# Design review: a nanobody against Staphylococcus aureus SigS

The target was the RNA polymerase sigma factor SigS from Staphylococcus aureus.

Target sequence: MKFNDVYNKHHKIIHHLLKKYNISYNYDEYYQLLLIKMWQLSQIYKPSSNQSLSSFLFMRLNFYLIDLFRQQKRLNDIILCENHSPILTEQPTYFNEYDLRLQDVCALLNHRERQWLMLYLEGYKQYEIADIMSLSTSTIKLIKASVKRKCQRFFK

Starting nanobody, numbered sequentially along the chain: QWQLVESGGGLVQAGGSLRLSCTASGFTLSTYQIGWYRQTAGNEREWVAAIFNNGDTAYADSVKGRFTISRDNAKNTVYLQMNSLKPEDTAVYYCAAIKIAGRRLYLYRLYWGQGTPVTVSS

Modelled complex:
Amino acid sequence: MKFNDVYNKHHKIIHHLLKKYNISYNYDEYYQLLLIKMWQLSQIYKPSSNQSLSSFLFMRLNFYLIDLFRQQKRLNDIILCENHSPILTEQPTYFNEYDLRLQDVCALLNHRERQWLMLYLEGYKQYEIADIMSLSTSTIKLIKASVKRKCQRFFK
Amino acid sequence: QWQLVESGGGLVQAGGSLRLSCTASGFTLSTYQIGWYRQTAGNEREWVAAIFNNGDTAYADSVKGRFTISRDNAKNTVYLQMNSLKPEDTAVYYCAAIKIAGRRLYLYRLYWGQGTPVTVSS
């Protein structure tokens, strides 16, 4: 299946989803992310299913967009400061501010804190992180508190 | 250090052609998805074309059949060949490079160029 044909037939899904969630700020950045995700999904779609390509794309792109909001919220919870801008604020032409802030944060963290942060940003729940890292949930709470403290102090 | 630089814009008569280039310095484009965007005064940027890691391409309806995006990894450069230009194609053209890290982690790098102006006279 040629992606150009998939895009030509289904691209209105991207516009629809961005309108559905009232995305007006950084519209071009979100468009690019959804376009890339549509491309990835087109590579894995199996025509033998009962689900049409249109339905598959809509469902998976919708879920992906919600996951983007969740990841953004999780990062904001860690790098919280007064008047904190969302990761999707206007960016300089050359860099994504989210990526630069994450790099700065990781430089402050020890190995366990970095591992915890990466799992947290990937959407794992705290008890899942505890299992993965072979640590108690109490220890995970302490690690989370340390990461938040370090991030807040850095961004003051 | 990390830059995208567009070039090849200018003034051209309707029906003419231009080839835009987008060259990266400080990073390697071959692992990035590349898009071209354009912006007219008072409007938001609109997507024009994209090229993906495996060579797949996509084009906006307004340019399909007239524009061709291509990549030269040896030169760390992406091109936009614009043929049969119309006055409506007058805009500042930007390239953007995006790389998404991890399957479930939505960390990404996004670079924008400074833009190259294109004017198509009637």
């Amino acid at each position: 299946m040629k992606f150009n044909d998939v895009y030509n037939k289904h691209h209105k899904i991207i516009h629809h989803l961005l309108k559905k969630y009232n995305i007006s700020y950084n519209y071009d950045e979100y468009y690019q992310l959804l376009l890339i995700k549509m491309w990835q999904l087109s590579q894995i779609y199996k025509p033998s299913s009962n689900q049409s390509l249109s339905s598959f794309l809509f469902m998976r792109l919708n879920f992906y967009l919600i996951d983007l909001f969740r990841q953004q919220k999780r990062l904001n919870d860690i790098i919280l400061c007064e008047n904190h801008s969302p990761i999707l604020t206007e960016q300089p032409t050359y860099f994504n501010e989210y990526d630069l802030r994450l790099q700065d944060v990781c430089a402050l963290l020890n190995h366990r804190e970095r591992q915890w942060l990466m799992l947290y940003l990937e959407g794992y729940k705290q008890y899942e992180i505890a299992d993965i890292m072979s640590l108690s949930t109490s220890t995970i709470k302490l690690i989370k508190a340390s990461v938040k403290r370090k991030c807040q102090r850095f961004f003051k | 250090q990390w830059q995208l630089v567009e070039s090849g814009g200018g003034l051209v008569q309707a029906g003419g052609s231009l080839r835009l280039s987008c060259t990266a310095s400080g990073f390697t484009l071959s692992t990035y998805q590349i898009g071209w965007y354009r912006q007219t005064a008072g409007n938001e940027r609109e997507w024009v074309a994209a090229i993906f890691n495996n060579g797949d391409t996509a084009y906006a309806d307004s340019v399909k059949g007239r524009f061709t995006i291509s990549r030269d990894n040896a030169k760390n450069t992406v091109y936009l060949q614009m043929n049969s230009l119309k006055p409506e194609d007058t805009a500042v053209y930007y390239c953007a490079a995006i790389k998404i890290a991890g399957r479930r982690l939505y960390l990404y790098r996004l670079y924008w160029g400074q833009g190259t102006p294109v004017t198509v006279s009637s």

All structures and binding changes described here were predicted by computation, and none was measured.

## 1. Q33N and Y108F

With Q33N in CDR1 and Y108F in CDR3, predicted affinity stayed about level with the starting design, which remained the parent sequence. The shorter N33 still touched target I36. Without its hydroxyl, binder residue 108 lost the hydrogen bond to target E29, but the ring kept target L33 and reached L68 and F95 in a shifted pose. The added hydrophobic contact may have offset the loss.

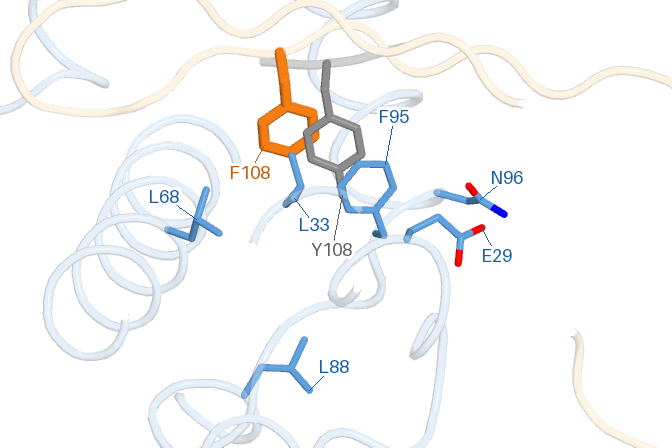
Y108F, with the old side chain gray, the new one orange, and target residues including E29, L33, L68 and F95 blue. In every panel, a dashed line is a polar contact in that particular model; only those that persist from model to model count as bonds in the text.

## 2. F52W, I98M and R109A

Combining F52W, I98M and R109A made the modelled interaction far weaker, with no reliable placement of the nanobody. In the parent sequence, F52 in CDR2 lay against target F3, L35, I36 and W39. In CDR3, I98 met target Q32, L33 and I36, and R109 formed a salt bridge with target D99. Crowding by tryptophan, a poorer fit of methionine or the lost charge could each have contributed.

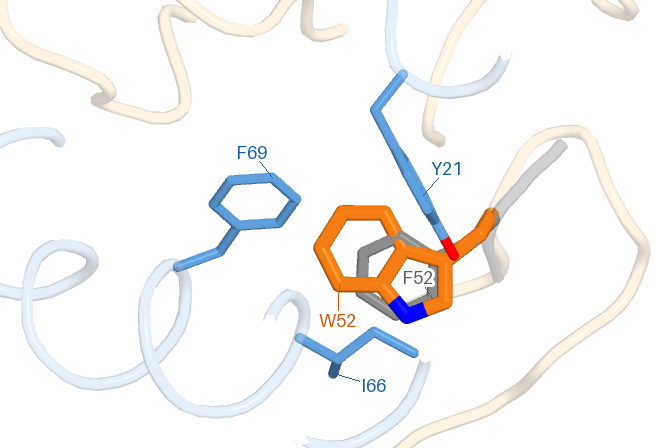
F52W, with the old binder overlaid on the new pose, near target Y21, I66 and F69.

## 3. K99R and Y106I

The CDR3 mutations K99R and Y106I left computed binding essentially unchanged and were not kept. Binder residue 99 had no consistent target contact in either form. I106 retained the tyrosine's packing against target Y64 and D67, added L68, and exchanged a hydrogen bond to D67 for a backbone one to Q71. An aliphatic side chain therefore seemed adequate here.

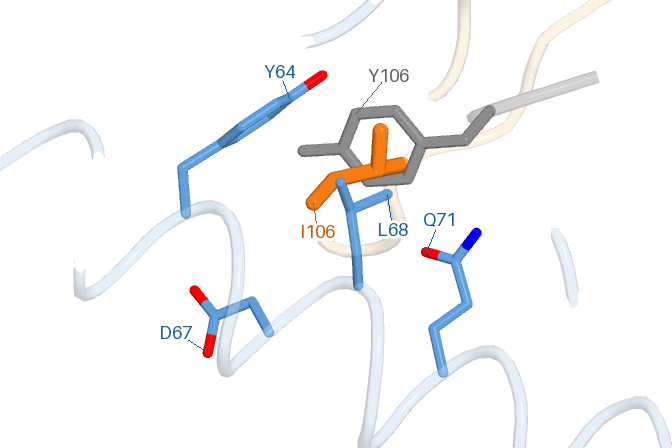
Y106I beside target Y64, D67, L68 and Q71.

## 4. D56I and A58I

Predicted affinity decreased sharply for the CDR2 pair D56I and A58I, and no dependable complex emerged. Binder D56 had hydrogen-bonded to target W39 and Q43, which an isoleucine side chain cannot do. The small A58 had rested against target F3 and Y7, where isoleucine might have fitted badly. The two effects could not be separated.

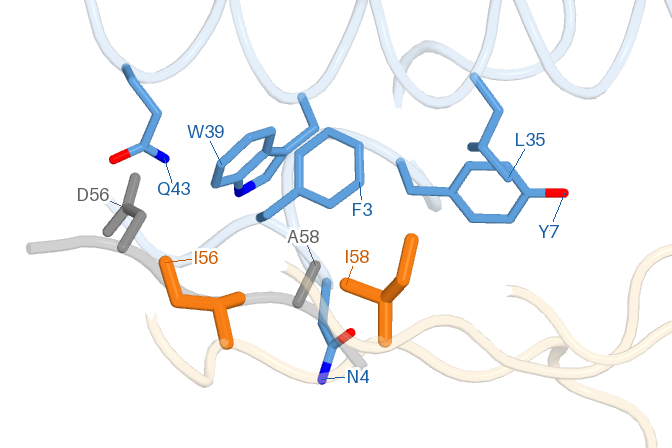
A58I and D56I with target F3, N4, Y7, L35, W39 and Q43.

## 5. A58V and Y106L

A58V with Y106L was predicted to improve binding greatly, and this mutant became the parent sequence. V58 kept target F3 and Y7 and added N4, suggesting that it filled space left by alanine. L106 stayed against target Y64 and D67, reached E122 and made a backbone hydrogen bond to Q71. Nearby, binder R103 and R104 gained hydrogen bonds with target E122, although binder F52 and D56 lost some packing. Neither mutation could be credited alone.

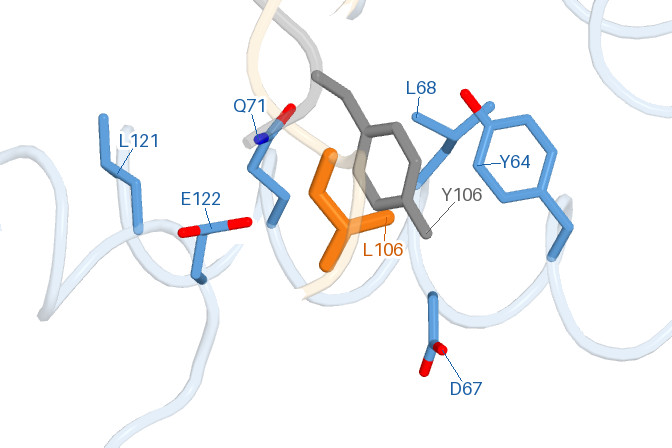
Y106L among target Y64, D67, L68, Q71, L121 and E122.

## 6. Q33F, R104Y and R109H

The modelled interaction was about as strong with Q33F, R104Y and R109H as without them, so the parent sequence stood. F33 extended from target I36 to W39, and H109 hydrogen-bonded to target D99. Y104 kept its backbone bond to target E122 but lacked the one made by the arginine side chain. Scattered gains and losses apparently cancelled.

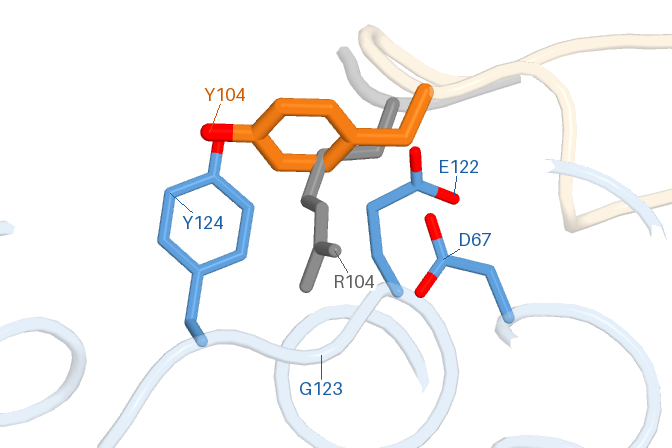
R104Y near target D67, E122, G123 and Y124.

## 7. L107E

On its own, L107E in CDR3 had little effect on predicted affinity and was not adopted. The glutamate still touched target M118 but no longer E122, which instead formed a salt bridge with binder R104. Tolerance of a charge suggested that position 107 was not a buried hydrophobic anchor.

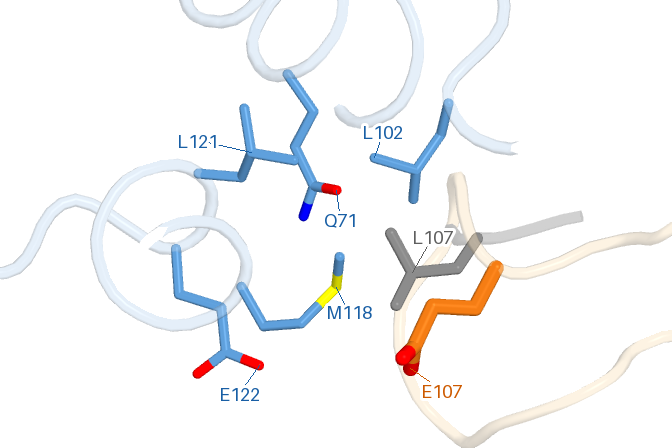
L107E with target Q71, L102, M118, L121 and E122.

## 8. Y108K

Computed binding went down with the single mutation Y108K. The tyrosine had hydrogen-bonded to target E29 and lain against E29 and L33. Lysine might have been expected to pair with that glutamate, but the pose moved and it met target I79 instead. Since phenylalanine had been tolerated in mutant 1, loss of the aromatic ring was the likelier cost.

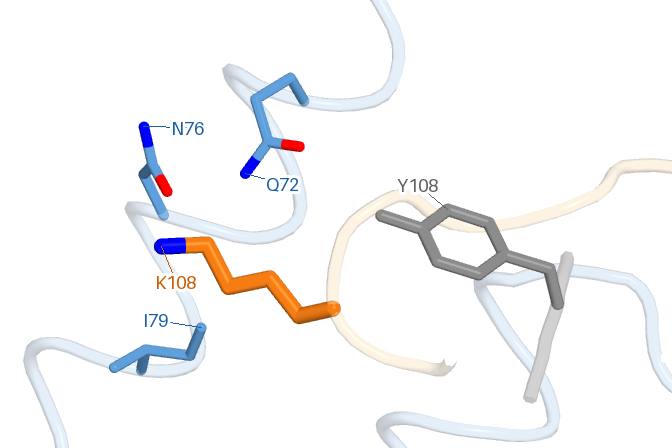
Y108K, with the old binder superposed on the new pose, near target Q72, N76 and I79.

## 9. I98L, A101L and L105P

Together, I98L, A101L and L105P increased predicted affinity slightly, and all three CDR3 mutations were carried forward. L98 touched target Q32, L33 and I36, as isoleucine had, while L101 found no regular partner. Proline, which has no backbone NH, gave up the hydrogen bonds of residue 105 to target Y64 and E122 and settled against Y64, D67, L68 and Q71. Binder Q33 and A96 also gained backbone hydrogen bonds to target Q32. The modest benefit may have come from reseating the loop as a whole.

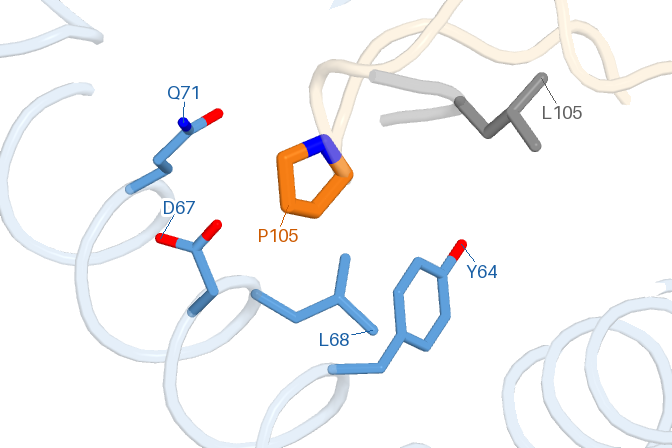
L105P, with the old binder overlaid on the new pose, beside target Y64, D67, L68 and Q71.

## 10. L29F, L98I and Y108F

The mutant carrying L29F, L98I and Y108F had a much weaker modelled interaction. Binder residue 29 in CDR1 made no lasting target contact before or after. In an altered pose, I98 kept only target Q32, F108 lacked the hydrogen bond to target E29, and framework Y37 lost its hold on target D28. Both I98 and F108 had been tolerated earlier, so the cause may have been the combination, or an indirect effect of F29 on loop shape.

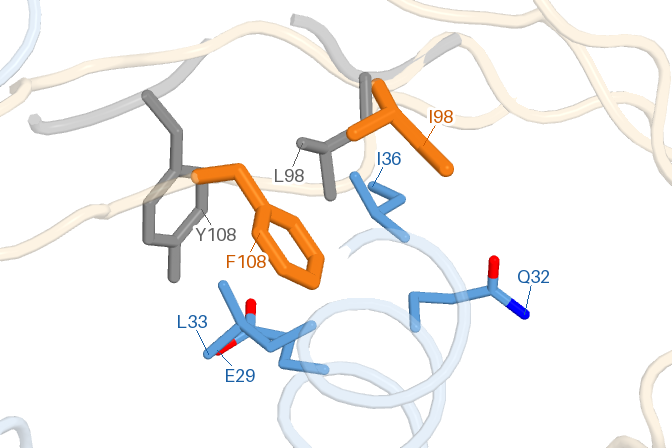
Y108F and L98I, with the old binder superposed on the new pose, beside target E29, Q32, L33 and I36.

## 11. Q33E, L98I and R104G

Q33E, L98I and R104G were jointly predicted to impair binding severely. E33 still touched target I36 but lost W39 and the backbone bond to Q32. I98 kept the leucine's partners, while G104 could not form the salt bridge to target E122. Binder Y37 also lost hydrogen bonds to target D28 and Q32. An acid beside a hydrophobic patch and a loop loosened by glycine were both plausible causes, but neither was isolated.

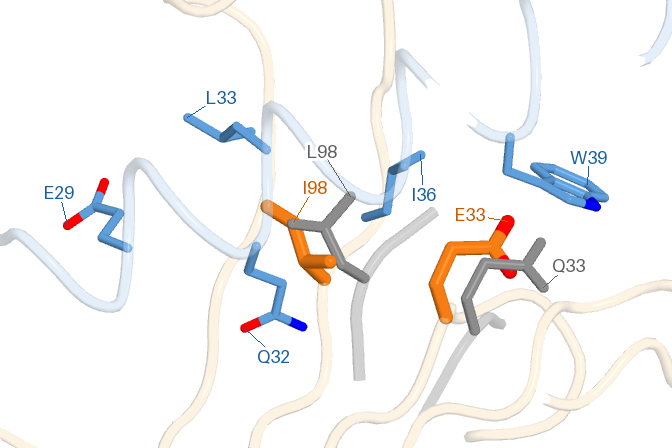
L98I and Q33E with target E29, Q32, L33, I36 and W39.

## 12. N53Y, T57N and Y59N

Computed binding held roughly steady after N53Y, T57N and Y59N in CDR2, and the parent sequence was retained. All three original residues had only grazed the target. Y53 now leaned on target W39 and N57 made a backbone hydrogen bond to target N4, while N59 remained marginal. These gains at the rim may have been offset by binder Y37 and A96 losing contacts with target Q32.

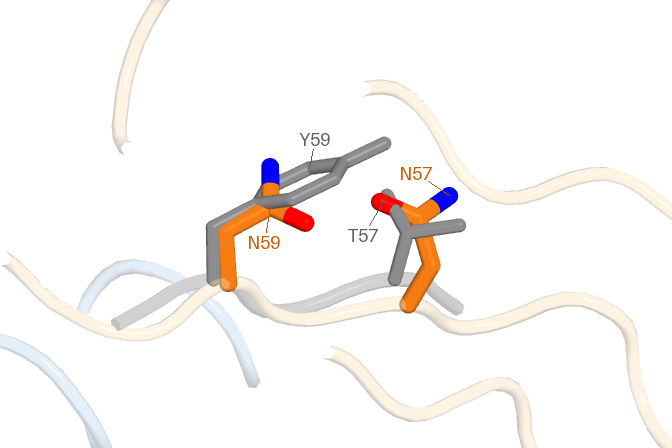
Y59N and T57N, with no target residue near enough to be shown.

## 13. Q33T and L98V

Shortening two side chains with Q33T and L98V made no appreciable difference to predicted affinity, and neither was kept. T33 lost target W39 and the backbone bond to Q32, and V98 no longer reached target L33. Both still touched target I36, but the contacts did not explain why the losses cost so little.

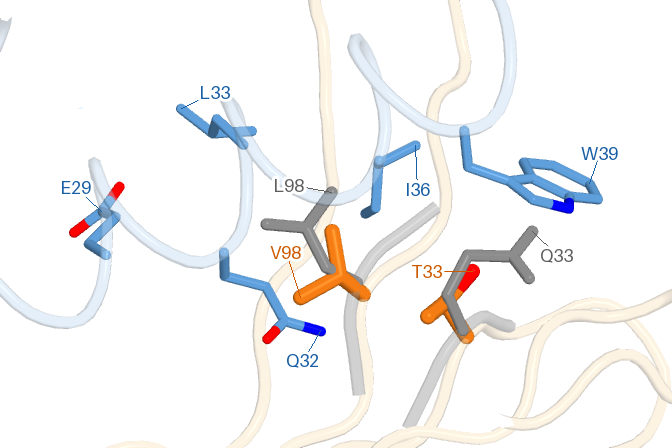
L98V and Q33T beside target E29, Q32, L33, I36 and W39.

## 14. V58F and Y59M

With V58F and Y59M, computed binding went down steeply and the bound arrangement became uncertain. V58 had nestled among target F3, N4, Y7 and L35, whereas binder Y59 only brushed the surface and had been replaced without evident harm in mutant 12. An oversized ring at 58 was thus the more likely cause.

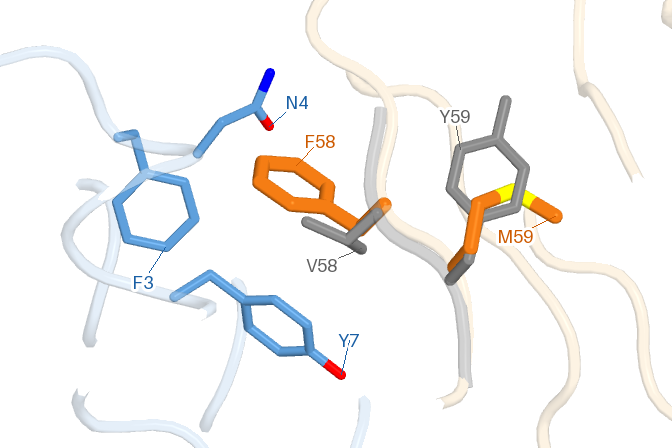
V58F and Y59M, with the old binder overlaid on the new pose, near target F3, N4 and Y7.

## 15. F52I, V58A and Y108F

A large decrease in predicted affinity followed F52I, V58A and Y108F, and the nanobody could not be placed with confidence. The mutations removed the ring that had covered target F3, L35, I36 and W39, shrank the neighboring valine, and deleted the hydroxyl that had bonded to target E29. Weakening several sites at once probably explained the result, though their shares were unknown.

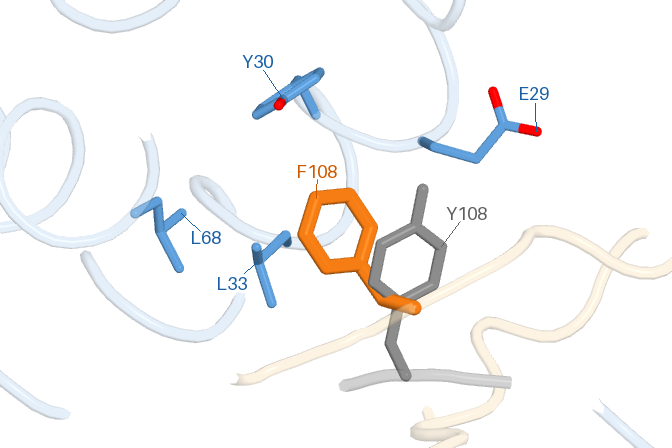
Y108F, with the old binder superposed on the new pose, near target E29, Y30, L33 and L68.

## 16. R104S

The modelled interaction got stronger with R104S alone, making this the new parent sequence. Serine gave up the arginine's packing and salt bridge with target E122 and hydrogen-bonded to target Q71. Binder L110 also lost a backbone bond to target Q103. Exposed salt bridges often contribute little, and a short polar side chain may have secured the loop at less cost than immobilizing a long arginine.

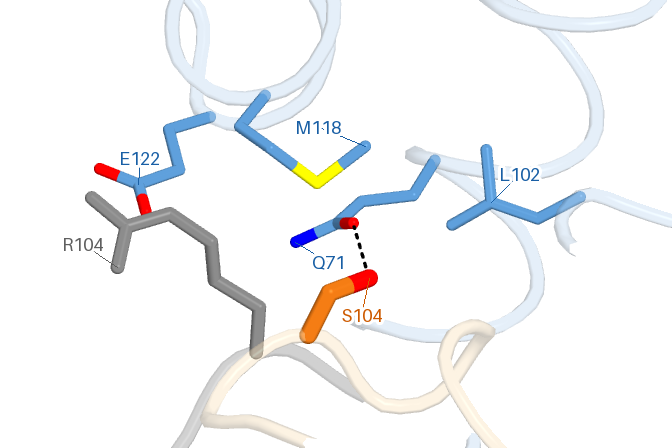
R104S with target Q71, L102, M118 and E122.

## 17. V58H and P105H

Introducing V58H and P105H was predicted to impair binding heavily, leaving no trustworthy pose. H58 put a larger, polar ring where valine had fitted among target F3, N4, Y7 and L35. H105 removed the rigid proline that had lain against target Y64, D67, L68 and Q71. Either mutation might have been enough.

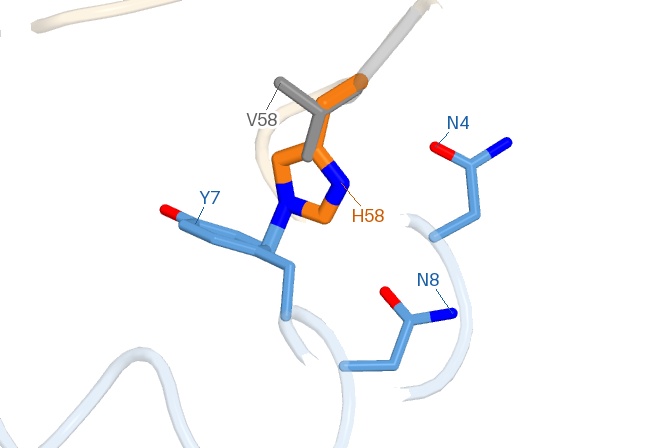
V58H, with the old binder overlaid on the new pose, near target N4, Y7 and N8.

## 18. V58L

V58L lowered computed binding slightly, so valine was retained. Leucine touched the same target residues, F3, N4, Y7 and L35. However, binder Q33 and A96 lost their backbone bonds to target Q32, and binder E44 came near the like-charged target D28. The longer side chain may have nudged the nanobody out of its preferred seating.

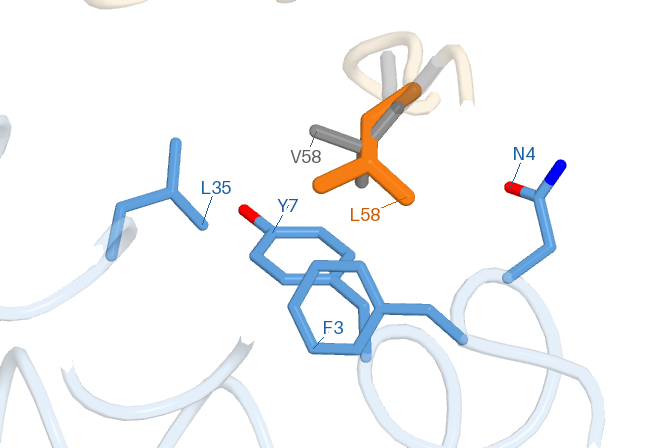
V58L among target F3, N4, Y7 and L35.

## The best design and what the predictions favored

Mutant 16 was the best overall, with far higher predicted affinity than the starting design and a confidently modelled interface. It carried A58V, I98L, A101L, R104S, L105P and Y106L.

Final sequence: QWQLVESGGGLVQAGGSLRLSCTASGFTLSTYQIGWYRQTAGNEREWVAAIFNNGDTVYADSVKGRFTISRDNAKNTVYLQMNSLKPEDTAVYYCAALKILGRSPLLYRLYWGQGTPVTVSS

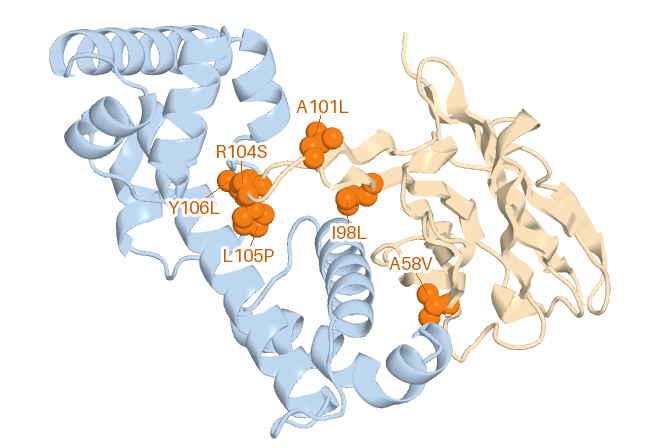
The final complex, with the target pale blue, the binder pale orange and the side chains that differ from the start as orange spheres.

The predictions favored hydrophobic cover of the helical face formed by target F3, Y7, L33, L35, I36 and W39, supplied chiefly by binder W47, F52, V58 and L98. Position 58 appeared to need a compact nonpolar side chain, with valine slightly ahead of leucine. Position 98 accepted more than one branched aliphatic residue. Phenylalanine was the safest choice at 52, although its replacements were only tried alongside other mutations.

Polar contacts bordered this patch. Framework Y37 hydrogen-bonded to target D28 and Q32, binder R45 paired with target D28, D56 bonded to target W39, and Y108 bonded to target E29 while covering L33. Positions 37 and 45 were never varied, so their value was inferred from contacts alone. Against the target helix running from Y64 to L75, the favored CDR3 had a small polar serine at 104, followed by proline and leucine. Of the retained mutations, only R104S was introduced alone.

The predictions argued directly against lysine at 108. Less directly, they discouraged rings at 58, isoleucines at both 56 and 58, and an acid at 33 combined with glycine at 104. Y108F was tolerated once but appeared in two mutants with far weaker computed binding, making tyrosine the safer option. Binder positions 53, 57, 99 and 107, along with uncharged replacements at 33, offered room for variation with little predicted effect.